Mutating a minibinder against 5-formyltetrahydrofolate cyclo-ligase

The target is 5-formyltetrahydrofolate cyclo-ligase from Gammaproteobacteria.

Target sequence: MNKAEARELISKGFKSLTASSKSYQEKVHLDFIKDHLEKKKFSHVASYMSLPHEVSTEKINKFLTDSKNHLYLPKINSKSNKLEFVLCNKKTKFRKNSLNILEPMSEETIELEKLNAVIVPLRAFNENFQRLGFGGGFYDKTFSGVTEPEFIGLAYEFQFIKKLILEDFDLKLDVVFTDKQLL

Starting binder sequence: MSKRRRRRRKIKKILYEIKNQLALRVKQLRIYMLENGFGKSEDEIFDIEDSFLYIIDDIEEKINKIFPGL

Predicted structure:
């Protein structure tokens, strides 16, 4: 299956989701993240601010700010096409950047190698844990040569495309949580 | 040989910068359409986005075929 076929299949999957199935999946992902972070003793976690037709991170991000964990959210560096990750808490304010994208106003950046885990947005993933993203290459470029963090995917079952053809240079995920933990 | 390799790396970098900026503009458009209630549903917004992402994927494939390696 090529990327175009995958994008069409994934769009159909997201269009078919009900509010109850989305709520169920978000609870499942939250439970897996709680257990995984405790087992691994991870506390410095990068996440993302989910948009519609993305796996929701709202409950996970709230959990990270409500617990002993440290939540980091991305800011775009438009000159380098890389992401910076900044510490966020319950008081963190958000505003749109020059690209009209909502970003945290925090200035407290973390060195990427100090992150324990990064929750990476994805459109699809294959049997080799390569991911199809949204074409900007920000995560791939940002984490090029950075191996210290565990890269975590959150997905619906329909986002798994076993034989999806992707490039070897794409950021690989270390673990993907669907309805089942995929290792 | 050294100068040619440097020029090829520079060209590849510029092409990727253009492709990445296109992806950012597509994301901006998605957000703008979501905020302003474009179309009957969010599904129509994502149909437009997917069309652009197909073009972006094709561009990236061609860049990597012309300039294998980094």
């Amino acid at each position: 299956m090529n990327k175009a076929e995958a994008r069409e299949l994934i769009s159909k999957g997201f269009k078919s989701l009900t509010a109850s199935s989305k709520s169920y999946q978000e609870k499942v992902h939250l439970d897996f993240i709680k257990d995984h972070l405790e087992k691994k003793k991870f506390s410095h976690v990068a996440s993302y601010m989910s948009l519609p037709h993305e796996v929701s991170t709202e409950k996970i991000n709230k959990f990270l700010t409500d617990s002993k964990n440290h939540l980091y959210l991305p800011k775009i560096n438009s000159k380098s096409n890389k992401l910076e990750f900044v510490l966020c808490n319950k008081k963190t304010k958000f505003r749109k950047n020059s690209l009209n994208i909502l970003e945290p106003m925090s200035e407290e950046t973390i060195e990427l190698e100090k992150l324990n885990a990064v929750i990476v947005p994805l459109r699809a993933f294959n049997e080799n844990f390569q991911r199809l993203g949204f074409g900007g290459g920000f995560y791939d470029k940002t984490f090029s040569g950075v191996t210290e963090p565990e890269f975590i995917g959150l997905a619906y079952e329909f986002q798994f495309i076993k034989k999806l053809i992707l490039e070897d240079f794409d950021l690989k995920l270390d673990v993907v949580f669907t309805d089942k933990q995929l290792l | 040989m050294s100068k040619r390799r440097r020029r090829r790396r520079k060209i590849k970098k510029i092409l990727y910068e253009i492709k990445n900026q296109l992806a950012l503009r597509v994301k901006q458009l998605r957000i703008y359409m979501l905020e302003n209630g474009f179309g009957k549903s969010e599904d129509e917004i994502f149909d437009i986005e997917d069309s652009f992402l197909y073009i972006i994927d094709d561009i990236e494939e061609k860049i990597n075929k012309i300039f294998p390696g980094l």

However plausible they seem, all structures and binding outcomes here are computed predictions, not measurements.

Which label fits K19Q/D57Y, relative to the starting binder: beneficial, detrimental or neutral?

Prediction: Neutral. In the binder's first helix, Q19 loses the lysine's hydrogen bond to the backbone of target G135. In the second helix, D57 meets target K3 and R7, whereas Y57 lies against target L51, P52 and H53. The binder sits differently, so this is more than a local swap. The starting binder remains the parent sequence, the best design so far and the basis for the next candidate.

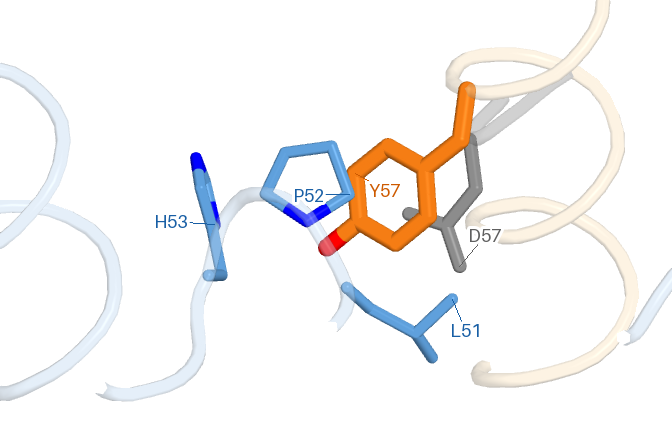
D57Y near target L51, P52 and H53, with the old binder laid onto the new pose, the old side chain gray, the new one orange and target residues blue. These views use one predicted model apiece and draw its polar contacts as dashes; only those that persist from model to model count as bonds in the text.

Should D47W/D50W be considered a downgrade from the parent sequence?

Prediction: Yes, a downgrade. Binder D47 and D50 form salt bridges with target K15 and R123, respectively. With tryptophans there, the binder cannot be placed reliably. Lost charge pairing, added bulk or both may be responsible.

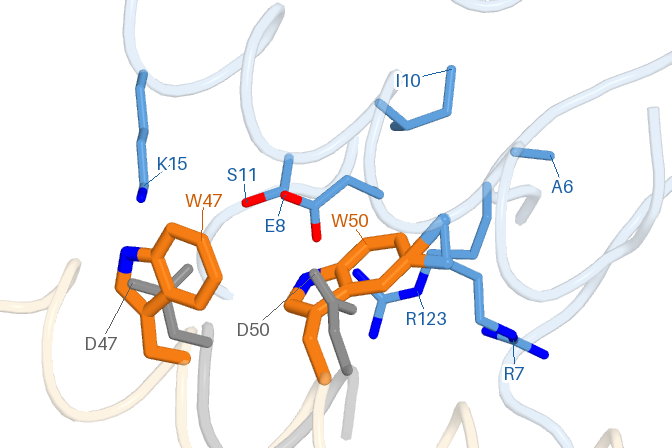
D47W/D50W with target residues including R7, S11, K15 and R123.

Does K27H leave the target bound more firmly than the parent sequence does?

Prediction: Yes, firmer binding is expected. In the first helix, K27 rests against target I101, while H27 only grazes target L51. Binder Q21 gains a hydrogen bond to the backbone of target S78, but other contacts disappear, including binder D50's salt bridge. The contacts do not readily explain the gain. K27H is carried forward.

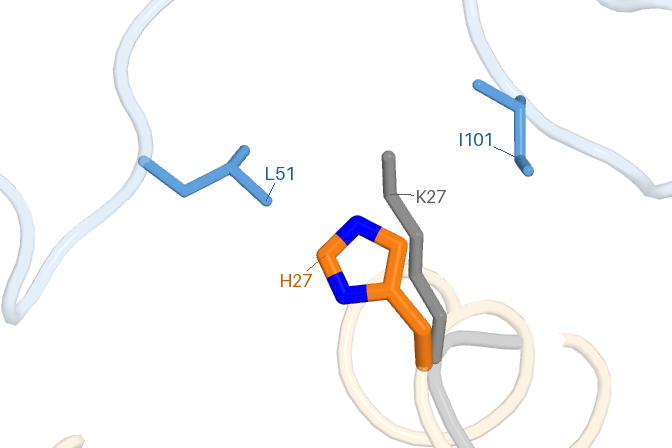
K27H beside target L51 and I101.

Would one anticipate weaker binding from E60Q than from the parent sequence?

Prediction: No, comparable binding is anticipated. Removing this second-helix charge trades a salt bridge with target K3 for faint contact with target K3, E167 and F169. The bridge appears dispensable, though new packing by binder H27 and R30 may compensate. The parent sequence stands.

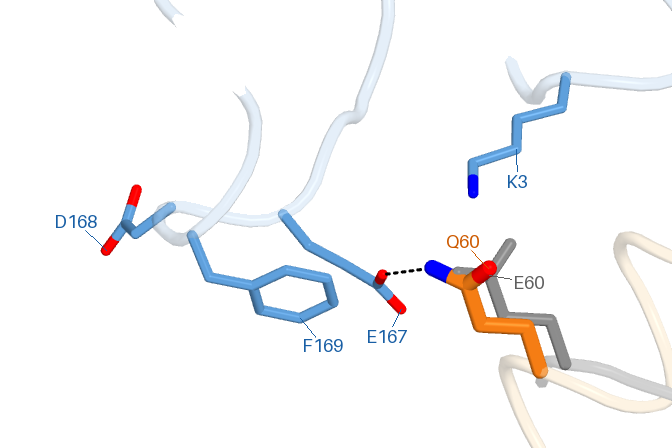
E60Q among target K3, E167, D168 and F169.

Is Y54F best labelled beneficial, detrimental or neutral?

Prediction: Neutral. Binder Y54, in the second helix, touches target A4 and hydrogen-bonds to its backbone. Phenylalanine lacks the hydroxyl for that bond but lies against target A4 and R7, suggesting that the hydroxyl is not essential. The mutation is not kept.

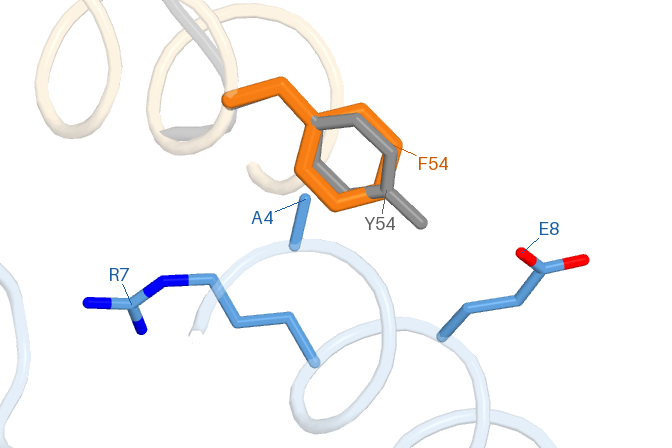
Y54F beside target A4, R7 and E8.

Would Y54I count as a downgrade from the parent sequence?

Prediction: No, an upgrade. Isoleucine also settles against target A4 and R7, while binder H27, R30 and D50 recover contacts with target I101, L51 and R123, respectively. Since phenylalanine reaches the same neighbors without benefit, a compact, branched side chain may fit this target helix better than a ring. Y54I joins the parent sequence.

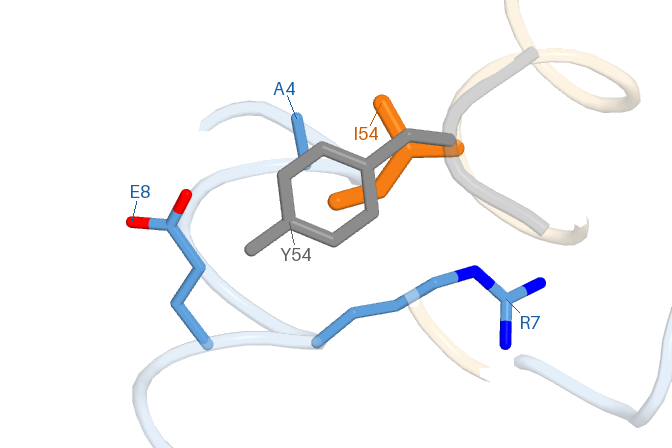
Y54I beside target A4, R7 and E8.

Is the target held more firmly with A23G/L53P than with the parent sequence?

Prediction: No, a looser hold is expected. Without alanine's methyl group, binder G23 only skims target G135 and G136. Binder P53 keeps leucine's contact with target R7 but loses target F134. Glycine and proline both tend to destabilize helices, so either mutation could harm the fold as well as the packing.

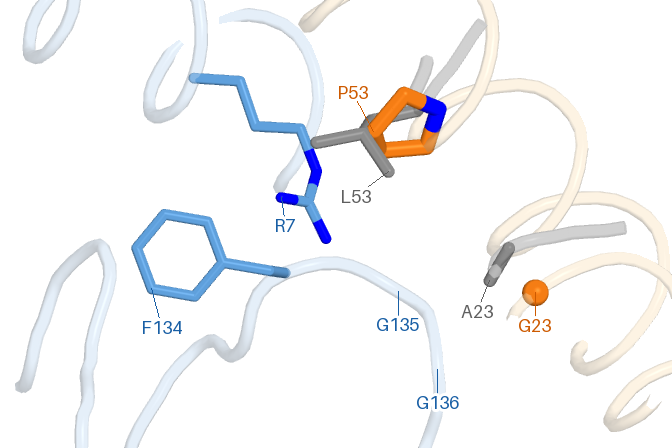
A23G/L53P with target R7, F134, G135 and G136.

Should we expect D43S to bind less well than the parent sequence?

Prediction: No, similar binding is expected. This second-helix position stays against target K15, and its hydrogen bond moves from target H53 to K15. One small polar residue seems able to replace another here. The parent sequence keeps D43.

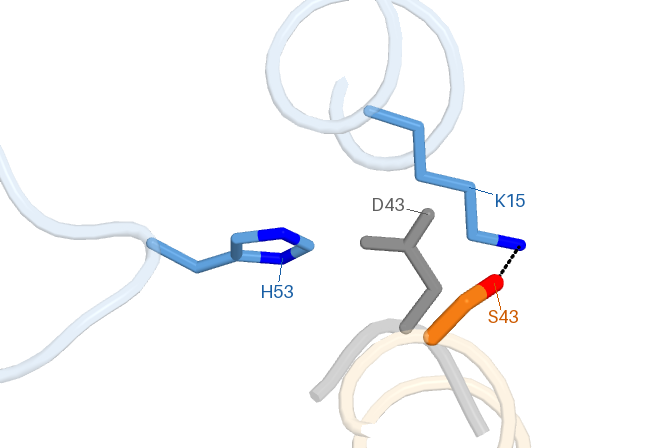
D43S near target K15 and H53.

How would you classify I31F/I56T: beneficial, detrimental or neutral?

Prediction: Detrimental. In the first helix, F31 retains isoleucine's contacts with target L51 and I101 and adds target K96 and N100, but binder H27 loses I101. In the second helix, T56 gives up a faint contact with target G135. The ring may crowd its neighbors, or threonine may weaken the binder's own packing; this candidate cannot separate the two.

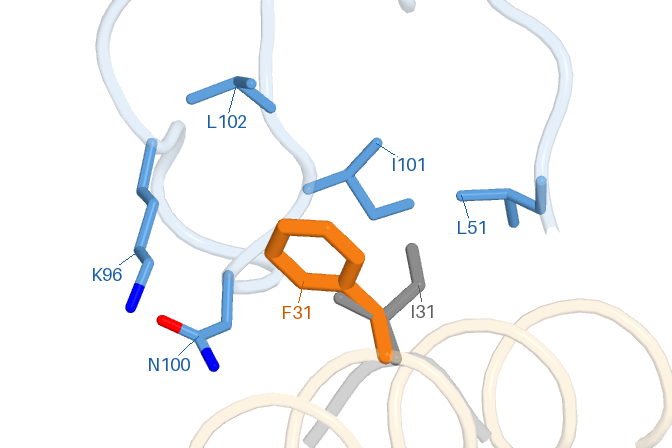
I31F among target L51, K96, N100, I101 and L102.

Is R30Y/K62E a step down from the parent sequence?

Prediction: No, a step up. Binder R30 touches target L51, hydrogen-bonds to the backbone of target P52 and pairs with target E54, whereas Y30 merely brushes that loop. Binder position 62 has no lasting target contact before or after. Binder A23 and H27 now reach target F134, which may help, but the contacts offer no clear explanation. Both mutations are carried forward, with neither credited alone.

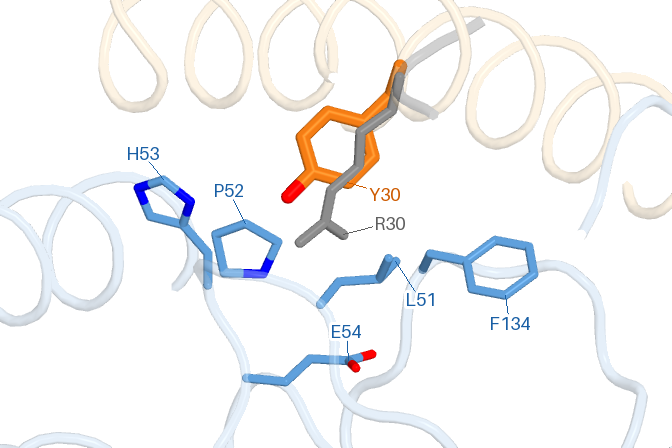
R30Y with target L51, P52, H53, E54 and F134.

Does Q28M give a firmer grip on the target than the parent sequence has?

Prediction: No, the modelled grip is about as firm. In the first helix, methionine still leans on target L99 but cannot make glutamine's hydrogen bond to its backbone. Nonpolar contact may make up the difference. The parent sequence keeps Q28.

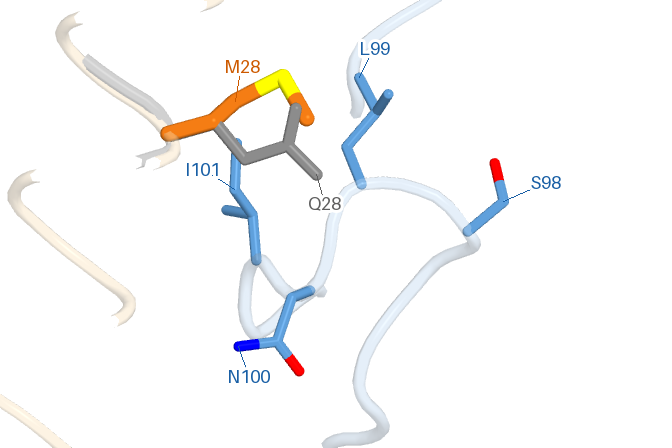
Q28M beside target S98, L99, N100 and I101.

Would one anticipate F46L binding less well than the parent sequence?

Prediction: No, comparable binding is anticipated. In the second helix, leucine preserves phenylalanine's contacts with target S11 and H53 but loses target R123. A sizeable nonpolar side chain apparently suffices without a ring. F46 stays.

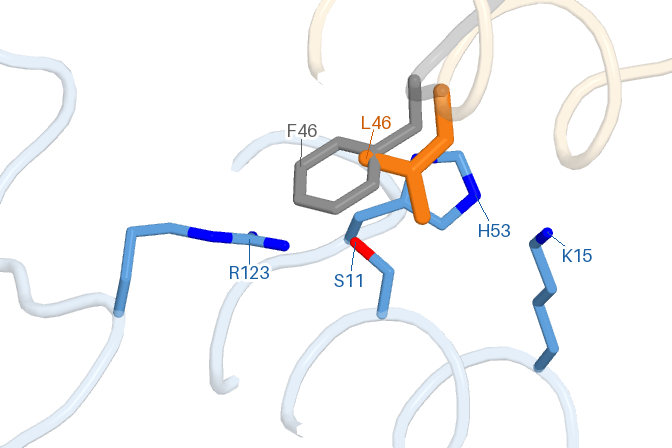
F46L among target S11, K15, H53 and R123.

Beneficial, detrimental or neutral: which describes D50M?

Prediction: Neutral. Methionine stays against target R7 but gives up aspartate's salt bridge with target R123, while binder Y30 engages target H53 and binder F46 reaches target F14. Binder position 50 therefore seems not to require a charge. The parent sequence is unchanged.

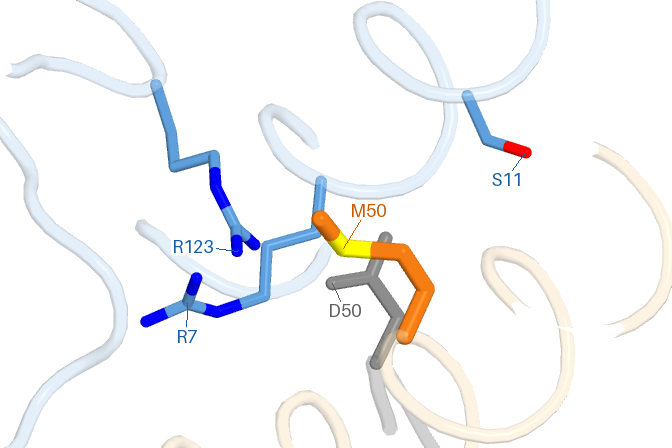
D50M near target R7, S11 and R123.

Should D43R be regarded as a downgrade from the parent sequence?

Prediction: Yes, a downgrade. Arginine exchanges the hydrogen bond to target H53 for one to the backbone of target K15. Serine loses the H53 bond without penalty, so likelier causes are arginine's bulk or its positive charge beside that lysine.

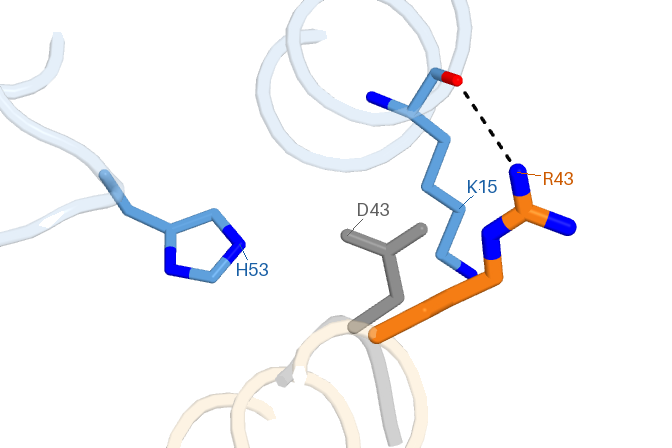
D43R near target K15 and H53.

Does K19L/D47R hold the target more firmly than the parent sequence does?

Prediction: No, the computed hold is far weaker. Binder L19 loses the hydrogen bond to target G135, and binder R47 loses both a hydrogen bond to target S11 and the salt bridge with target K15. Neither finds a stable new partner. Another positive charge near K15 is a plausible liability, though the mutations share the suspicion.

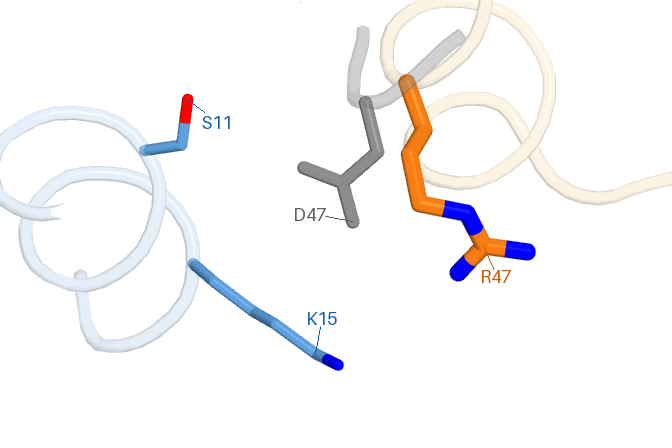
D47R near target S11 and K15.

Would you expect poorer binding from D50W/I54F than from the parent sequence?

Prediction: Yes, much weaker binding is expected. Binder W50 replaces the salt bridge with contacts across target R7, I10, R123 and L132, and binder position 54 shifts from target A4 to K3 and R7. Meanwhile, target R7 loses its packing with binder L53 and its salt bridge with binder D57. The large rings may disturb the fit along this target helix, despite their reach.

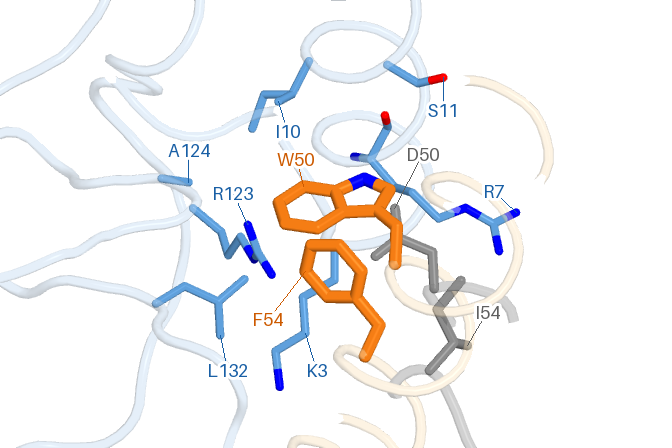
D50W/I54F with target residues including K3, R7, I10, R123 and L132.

Which label suits D43Q/D50V: beneficial, detrimental or neutral?

Prediction: Beneficial. Binder Q43 stays against target K15 and trades the bond to target H53 for hydrogen bonds to the side chain and backbone of target S11. Binder V50 keeps contact with target R7 without the R123 salt bridge, and binder Y30 settles against target L51 and H53. Glutamine's reach and valine's compactness may both help, but neither is tested alone. Both join the parent sequence.

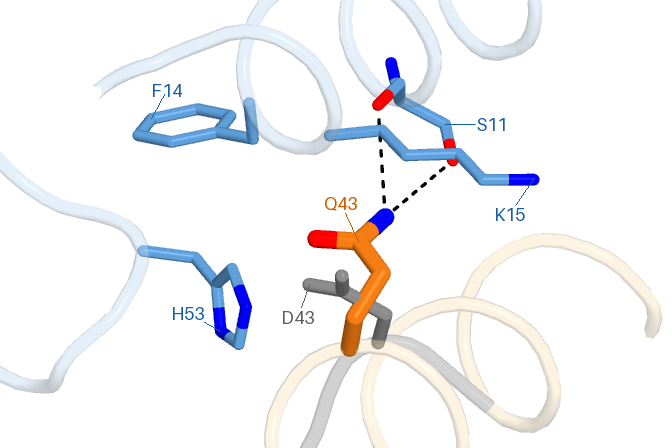
D43Q among target S11, F14, K15 and H53.

Does F46V/I54D amount to a downgrade from the parent sequence?

Prediction: Yes, a large one. Binder V46 keeps target H53 but no longer reaches target S11 or F14. Binder I54 nestles against target A4, R7 and E8, whereas D54 scarcely meets A4 and R7. Thinner packing at both positions probably hurts, perhaps compounded by a negative charge near target E8.

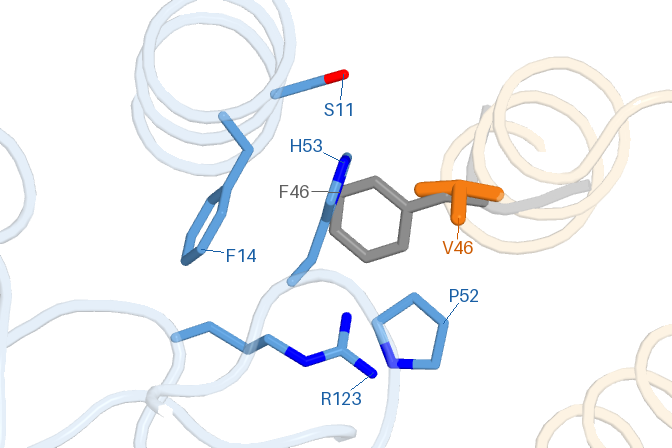
F46V among target S11, F14, P52, H53 and R123.

The best design overall carries K27H/R30Y/D43Q/D50V/Y54I/K62E. It is predicted to be far better than the starting binder, and its interface is modelled with confidence.

Final binder sequence: MSKRRRRRRKIKKILYEIKNQLALRVHQLYIYMLENGFGKSEQEIFDIEVSFLIIIDDIEEEINKIFPGL

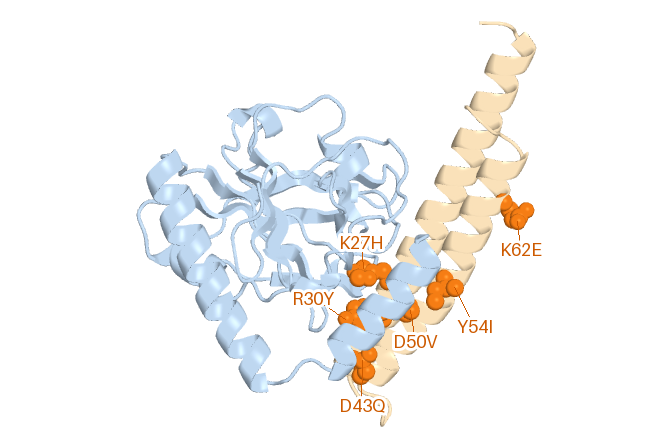
The whole final complex, with the target pale blue, the binder pale orange and side chains that differ from the start as orange spheres.

The predictions favor a binder whose second helix meets the target's N-terminal helix with well-sized nonpolar side chains: isoleucine at 54, phenylalanine or leucine at 46, and leucine at 53. They also favor valine at binder position 50 together with glutamine at 43, which hydrogen-bonds to target S11. Acidic binder residues flank this strip, with D47 at target S11, E49 at target R123 and D57 at target R7, although the charges at binder positions 50 and 60 appear expendable.

On the first helix, the predictions favor histidine at 27, against target F134, and tyrosine at 30, against target L51 and H53, the latter tested only alongside K62E. The best design also retains binder K19 and A23 beside target G135, and binder I31 against target L51.

The predictions disfavor arginine near target K15, as well as candidates that put tryptophan at binder position 50, combine F31 with T56, shrink 46 while charging 54, or introduce glycine and proline into the helices. Most of these warnings come from paired mutations, so they apply most securely to the combinations tried.